How do you grip a patch of β-sheet where greasy side chains lie exposed right beside acidic ones? A binder has to cover the first kind while living with the second. That was the problem posed by our target, a PilZ domain-containing protein from an Anaerolineales bacterium.

Here was the target: MSTQRKEPRKKLMAFTPVYDLRHKTLLGFVSDLTMKGAMVIGEKSVEVEKHFILGIEFPEAPPTMSATRIVVPARVAWCRQEEGPQNFNIGFEFTEVSAENGAVVEAVLARYQFRSVLDKSDLES

And here was the starting minibinder, 83 residues long: EEEEDDDEIFDKFYRRAIPYLMRFHRKMQRKGARVFIDIDYDDNGNYSVYVEGYDDDNIYILYLFWEYKNDRVYVYLATIRRR

Computed backbone of the complex, before any changes:
Amino acid sequence: MSTQRKEPRKKLMAFTPVYDLRHKTLLGFVSDLTMKGAMVIGEKSVEVEKHFILGIEFPEAPPTMSATRIVVPARVAWCRQEEGPQNFNIGFEFTEVSAENGAVVEAVLARYQFRSVLDKSDLES
Amino acid sequence: EEEEDDDEIFDKFYRRAIPYLMRFHRKMQRKGARVFIDIDYDDNGNYSVYVEGYDDDNIYILYLFWEYKNDRVYVYLATIRRR
Repeated sequence: MSTQRKEPRKKLMAFTPVYDLRHKTLLGFVSDLTMKGAMVIGEKSVEVEKHFILGIEFPEAPPTMSATRIVVPARVAWCRQEEGPQNFNIGFEFTEVSAENGAVVEAVLARYQFRSVLDKSDLES
Repeated sequence: EEEEDDDEIFDKFYRRAIPYLMRFHRKMQRKGARVFIDIDYDDNGNYSVYVEGYDDDNIYILYLFWEYKNDRVYVYLATIRRR
């Protein structure tokens, strides 16, 4: 009874880096993505309501990694420290999504399934 | 024992791996090295991530193996000189 582990979730198994383009630093990796924002897991807290210019580098096709990259202005909607590993979960709201960036995100969401347990840790408060 | 969904297993791995990836990636940024990340898995729910940073002089390697059954992380670091 071998598992039928299809290459099933390769789209879901990507580390998508998110950069602060103004300071040229890595903020973390995408944990969830929607047309309106992203949740990022990183090592440092960020100030709520702070604005960033995010660079998000989506993997598209190996081996070249012709990554589809977007540059999107965003606001920190929330930031929470995880228990256990010293991770911070950062909720970004995109403040402006061009038609071009929107098309990229939509294409990524069709290829990658970022939705996992985030509905349980949803920002509803 | 019921099997966890593949997404649940990957999420555990993802969260366990992030601190190591962040540290390594920051070191690569300071060196001006480019980063490549590749993920692999097996039939037992174990995941590994191979992370390679490279510049003109060196290849810097992080290999992380996560053992699903025991929730253990094994980390290996290497530097290989380029020609």

Every structure and outcome here was computed, with no experimental confirmation.

At the start, the binder's first helix lay across the target's Phe15, Phe29 and Ile41, with arginines reaching to the target's Glu43 and Glu82. The binder's strands helped cover that same Phe15. Each step was judged against the best design so far, which I'll call the working design.

## Step 1: Phe13Tyr and Tyr41Pro

As far as predicted binding went, Phe13Tyr with Tyr41Pro was detrimental. Binder Phe13 had rested on target Phe15, while binder Tyr41, in the first strand, only grazed target Met13. The variant could not be placed reliably. Proline may have disrupted the strand, or the new hydroxyl may have suited its greasy surroundings poorly.

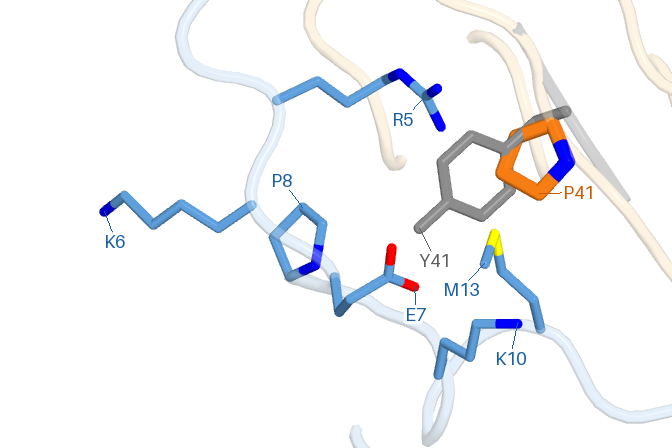
Tyr41Pro, laid onto the earlier pose, with the old side chain gray, the new one orange, and target residues including Pro8 and Met13 blue. Only one of the repeated predictions is pictured each time, with dashes for its possible hydrogen bonds; the description keeps to bonds found in a majority of the models.

## Step 2: Asp7Tyr and Arg15Met

Asp7Tyr with Arg15Met presumably made the binder inferior to the working design. In the binder's helix, Asp7 had no steady partner, but Arg15 had lain against target Ile41 and formed a salt bridge with target Glu82. No trustworthy pose emerged, perhaps because methionine cannot supply that charge.

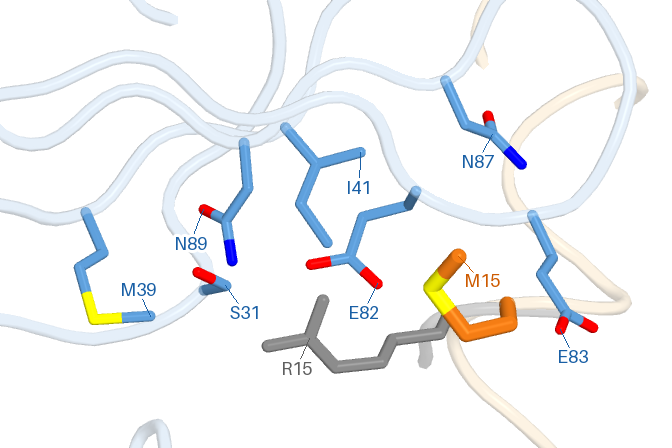
Arg15Met beside target Ile41, Glu82 and Asn87.

## Step 3: Pro19Ser and Asp43Trp

With Pro19Ser and Asp43Trp, the hold on the target was predicted to weaken greatly. The binder's helical Pro19 had only brushed target Glu43, Pro85 and Asn87, and its loop residue Asp43 had no lasting contact. The variant's placement was uncertain, and such faint contacts don't explain the loss.

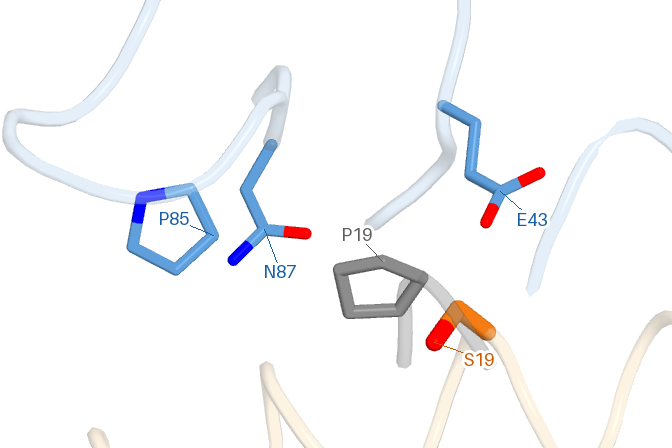
Pro19Ser near target Glu43, Pro85 and Asn87.

## Step 4: Asp11Asn and Arg15Tyr

For modelled binding, Asp11Asn with Arg15Tyr was harmful. Binder Asp11 had not engaged the target, so suspicion fell again on losing the arginine that paired with target Glu82. Without a dependable pose, that remained an inference.

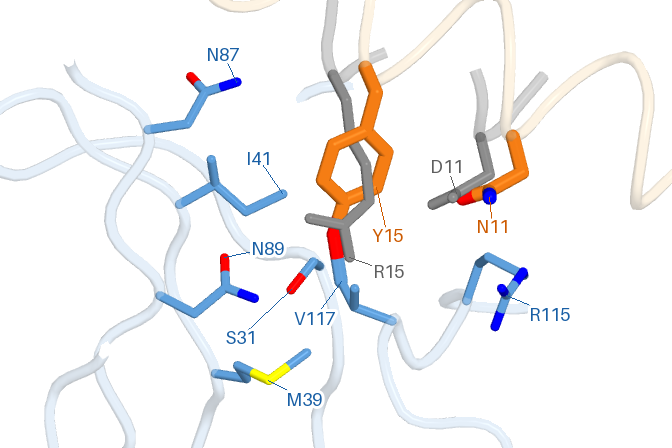
Arg15Tyr and Asp11Asn, with target Ile41, Asn87 and Arg115.

## Step 5: Ile9Val and His25Tyr

Ile9Val with His25Tyr made the binder far superior in the prediction. Binder position 9 had no steady contact before or after. Binder His25 had hydrogen-bonded to target Tyr19 and touched target Leu26 and Phe29. The tyrosine instead settled against target Pro17 and Phe29, while binder Gln29 took up packing against target Tyr19.

The larger ring plausibly covered this nonpolar patch better, although binder Arg15 lost its backbone hydrogen bond to target Asn87. Both mutations entered the working design.

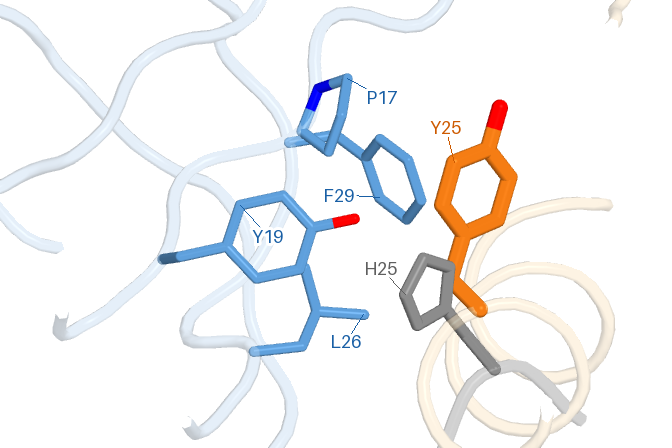
His25Tyr among target Pro17, Tyr19, Leu26 and Phe29.

## Step 6: Phe13Ile and Arg26His

When Phe13Ile and Arg26His were applied, computed binding weakened sharply. Isoleucine gave up the phenylalanine's contact with target Phe15. Histidine still touched target Leu26 but lacked the arginine's salt bridge to target Glu43, and binder Ile39 came away from target Ala14. Either mutation could have been responsible.

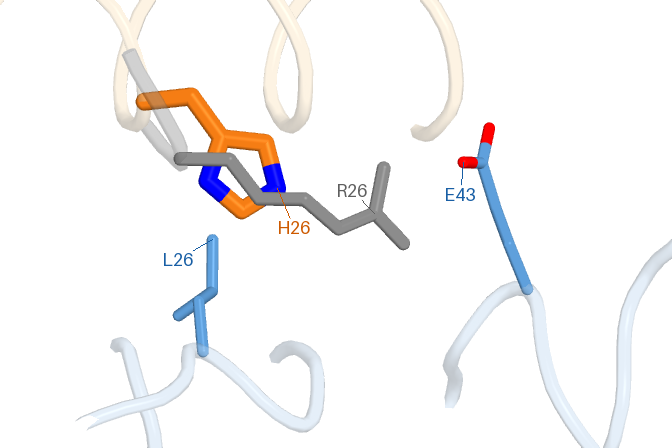
Arg26His beside target Leu26 and Glu43.

## Step 7: Tyr25Asp and Tyr41Arg

As for expected binding, Tyr25Asp with Tyr41Arg was very damaging. Binder Tyr41 had no steady contact by then, whereas Tyr25 had covered target Pro17 and Phe29. There was no reliable new pose, but a small, charged aspartate seemed a poor substitute on those nonpolar rings.

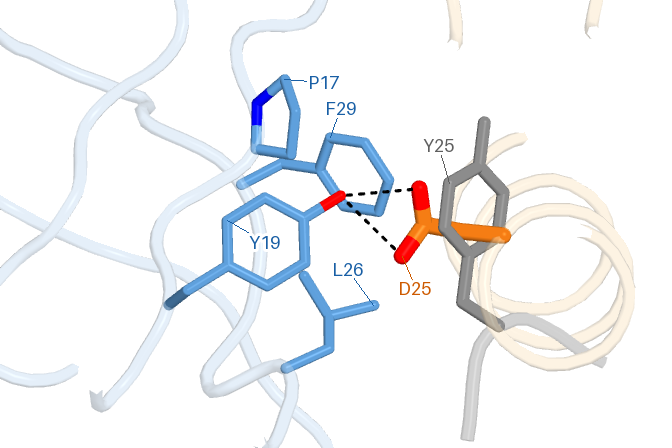
Tyr25Asp with target Pro17, Tyr19 and Phe29.

## Step 8: Phe13Leu and Asp38Glu

Phe13Leu with Asp38Glu presumably left the binder worse than the working design. Binder position 38, in the first strand, engaged nothing on the target in either form. Leucine, like isoleucine before it, failed to keep hold of target Phe15, suggesting that hydrophobicity without the ring's reach was insufficient.

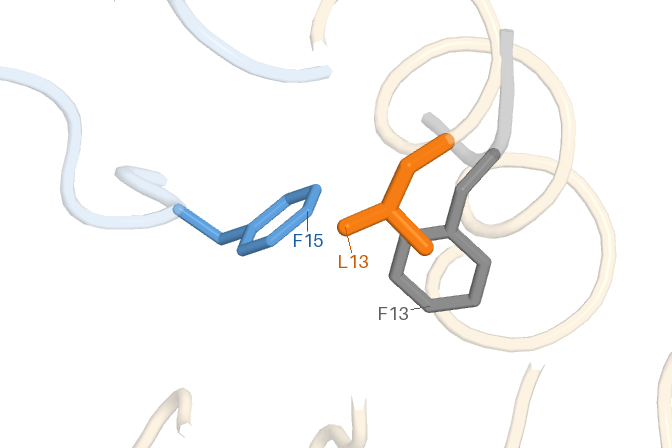
Phe13Leu opposite target Phe15.

## Step 9: Arg15His and Met22Glu

With Arg15His and Met22Glu, the grip was predicted to loosen greatly. Binder Met22 had spread over target Leu26, Gly28, Phe29 and Glu43. Glutamate packed against only Phe29 and brought its charge close to Glu43, probably an unwelcome pairing. Histidine, meanwhile, lost the bridge to target Glu82 and just skimmed target Asn87. The binder shifted, its Ile18 leaving target Ile41 and its Arg26 leaving target Leu26.

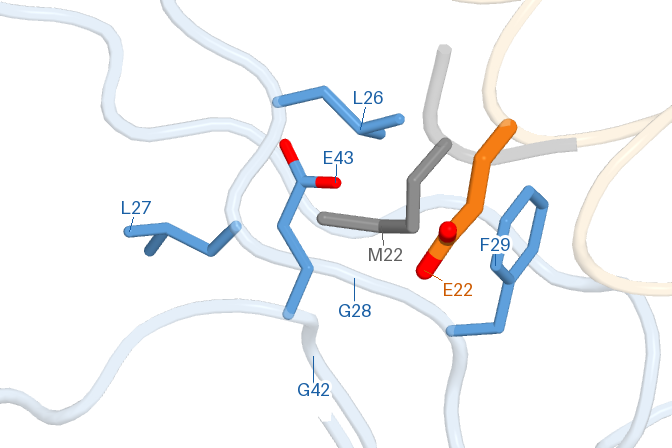
Met22Glu over target Leu26, Phe29 and Glu43.

## Step 10: Phe13Lys and Met22Gln

For predicted binding, Phe13Lys with Met22Gln was severely detrimental. Both put polar groups where the binder's helix had met aromatic rings, target Phe15 and Phe29 respectively. Burying such groups is costly, which may be why no convincing pose appeared.

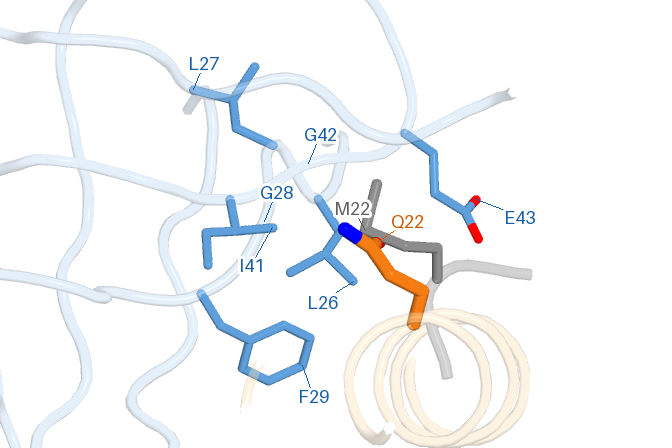
Met22Gln with target Leu26, Phe29 and Ile41.

## Step 11: Phe10Met and Met22Ala

Phe10Met with Met22Ala presumably left the binder about on par with the working design, and neither was kept. The new methionine preserved contact with target Met13. Alanine only grazed target Leu26, Phe29 and Glu43, while binder Arg15 gained a hydrogen bond to target Asn87. Notice the contrast with the previous steps: binder position 22 seemed to tolerate shrinking better than turning polar.

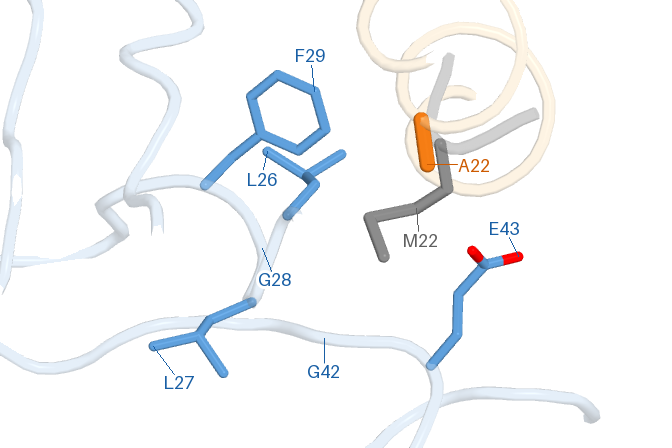
Met22Ala above target Leu26, Phe29 and Glu43.

## Step 12: Ala17Ser and Tyr41Leu

When Ala17Ser and Tyr41Leu were applied, modelled binding persisted roughly unchanged. Serine, nearly as small as alanine, still fitted against target Phe15, and binder position 41 remained disengaged. A salt bridge appeared between binder Asp7 and target Arg115, without evident net benefit. The working design stayed as it was.

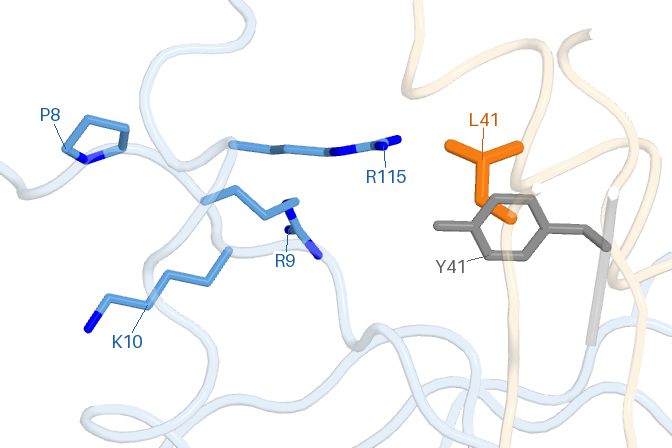
Tyr41Leu with target Pro8, Arg9 and Lys10.

## Step 13: Arg15Glu and Tyr41Phe

As far as computed binding went, Arg15Glu with Tyr41Phe did great harm. The glutamate lost the salt bridge to target Glu82 and merely brushed target Pro85, and binder Arg26 slipped off target Leu26. The phenylalanine scarcely reached target Lys10. Reversing a charge beside an acidic partner was the likelier cause.

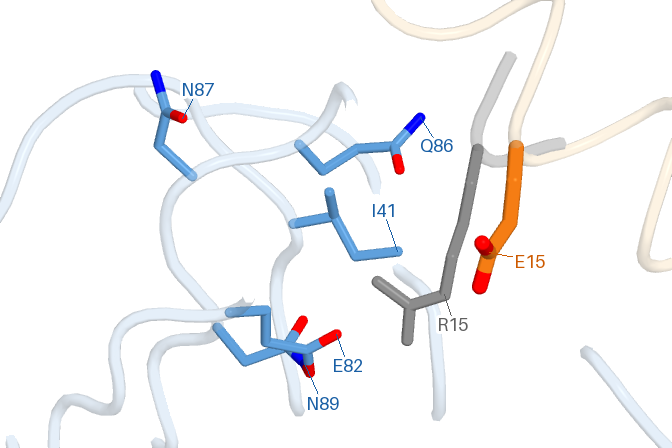
Arg15Glu near target Ile41, Glu82 and Asn87.

## Step 14: Arg26Glu and Ile39Val

Arg26Glu with Ile39Val presumably made the binder superior, and both were carried forward. The glutamate still leaned on target Leu26, but replaced a salt bridge to target Glu43 with a like charge nearby. In the first strand, valine kept target Phe15 while giving up target Met13 and Ala14. These contacts don't explain the gain, though they suggest that this salt bridge was dispensable.

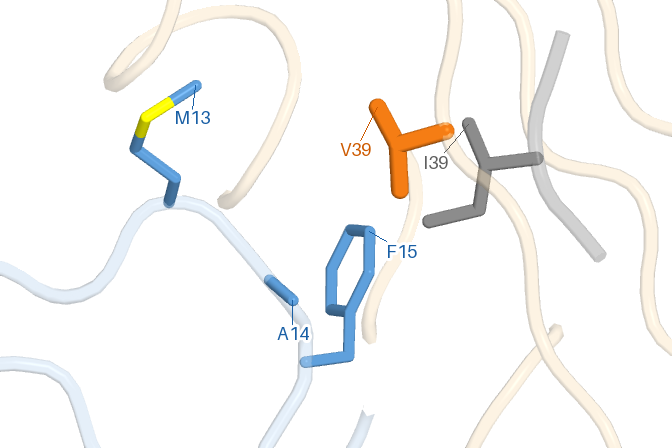
Ile39Val beside target Met13, Ala14 and Phe15.

## Step 15: Arg16Tyr and Val49Leu

With Arg16Tyr and Val49Leu, binding was expected to weaken. Binder position 16 made no steady contact either way. Leucine, in the second strand, still met target Phe15, but the binder moved, perhaps to accommodate the extra bulk. Its Tyr14, Ala17 and Ile18 lost their packing against target Val30, Phe15 and Ile41 respectively. New contacts, from binder Asp7 and Phe10 to target Lys11 and from Phe10 to target Phe15, apparently did not compensate.

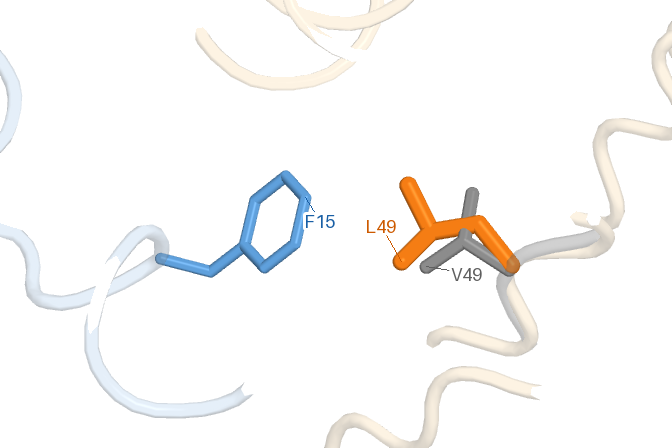
Val49Leu against target Phe15, with the old binder laid onto the new pose.

## Step 16: Lys12Arg and Arg16Tyr

For predicted binding, Lys12Arg with Arg16Tyr was unfavorable. Neither helix position held the target before or after, yet the pose changed. Binder Asp7 paired with target Arg9, while binder Glu26 and Gln29 left target Leu26 and Tyr19. The effect seemed indirect.

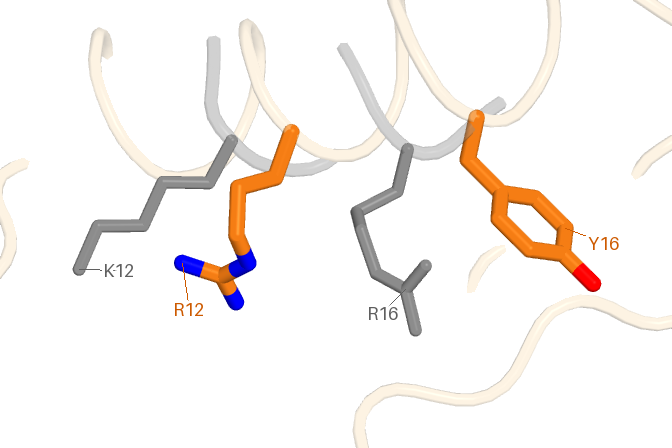
Lys12Arg and Arg16Tyr, with no target residue close enough to draw.

## Step 17: Arg16Tyr and Tyr47Trp

Arg16Tyr with Tyr47Trp presumably made the binder inferior. The tryptophan, in the second strand, gained only a glancing touch on target Pro8, and binder position 16 still had no partner. Contacts explained little. Arg16Tyr had now featured in three losses, but was never tested alone.

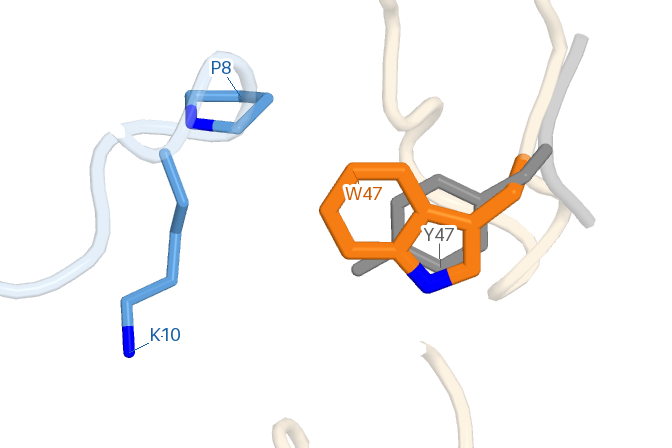
Tyr47Trp near target Pro8 and Lys10.

## Step 18: Asp6Glu and Lys27Arg

When Asp6Glu and Lys27Arg were applied, binding was predicted to strengthen, and both were kept. Neither helix position had engaged the target. The longer glutamate now just reached target Glu7 and Pro8, while the arginine remained without a partner. Elsewhere, binder Arg15 gained a hydrogen bond to target Asn87, and binder Tyr41 settled against target Glu7. Those adjustments may account for the gain.

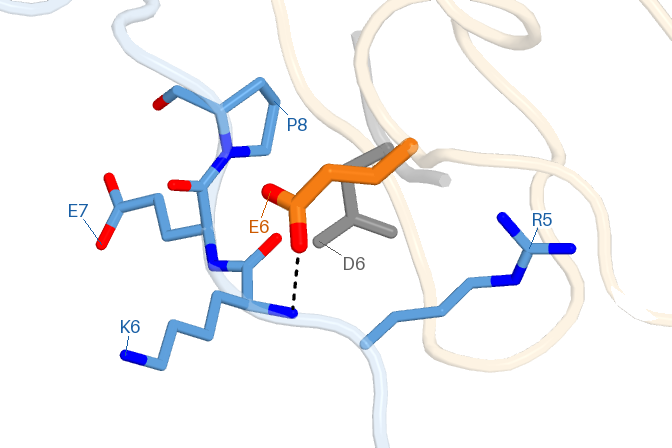
Asp6Glu near target Glu7 and Pro8, with the old binder laid onto the new pose.

## The resulting design

The best design overall carried Asp6Glu, Ile9Val, His25Tyr, Arg26Glu, Lys27Arg and Ile39Val. Its interface was modelled with confidence, and it was predicted to bind far better than the start.

Here was its sequence: EEEEDEDEVFDKFYRRAIPYLMRFYERMQRKGARVFIDVDYDDNGNYSVYVEGYDDDNIYILYLFWEYKNDRVYVYLATIRRR

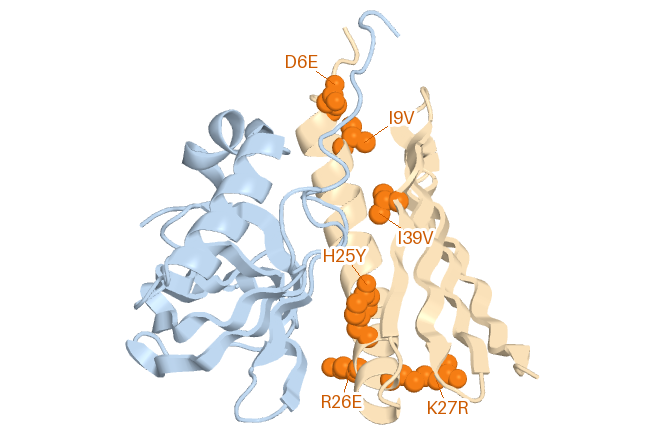
The whole final complex, target pale blue and binder pale orange, with side chains that differ from the start as orange spheres.

So what did this target want? Mutations came in pairs, so lessons about single positions were inferences. The predictions favored a largely nonpolar helix face. Binder Phe13, Tyr14, a small residue at 17, Ile18 and Leu21 surrounded target Phe15, supported by binder Ile37, Val39 and Val49 from the strands. Binder Tyr14 also hydrogen-bonded to the backbone of target Val30.

On either side of that core, the predictions favored tyrosine at binder position 25, over target Pro17 and Phe29, and arginine at binder position 15. That arginine first paired with target Glu82 and finally hydrogen-bonded to target Asn87 and Asn89. Binder position 22 fared best when nonpolar, and position 26 needed no positive charge.

The binder changes to avoid, on these predictions, were replacing Phe13 or Arg15, putting a polar side chain at 22 or an acid at 25, and, more tentatively, introducing tyrosine at 16 or extra bulk at 49.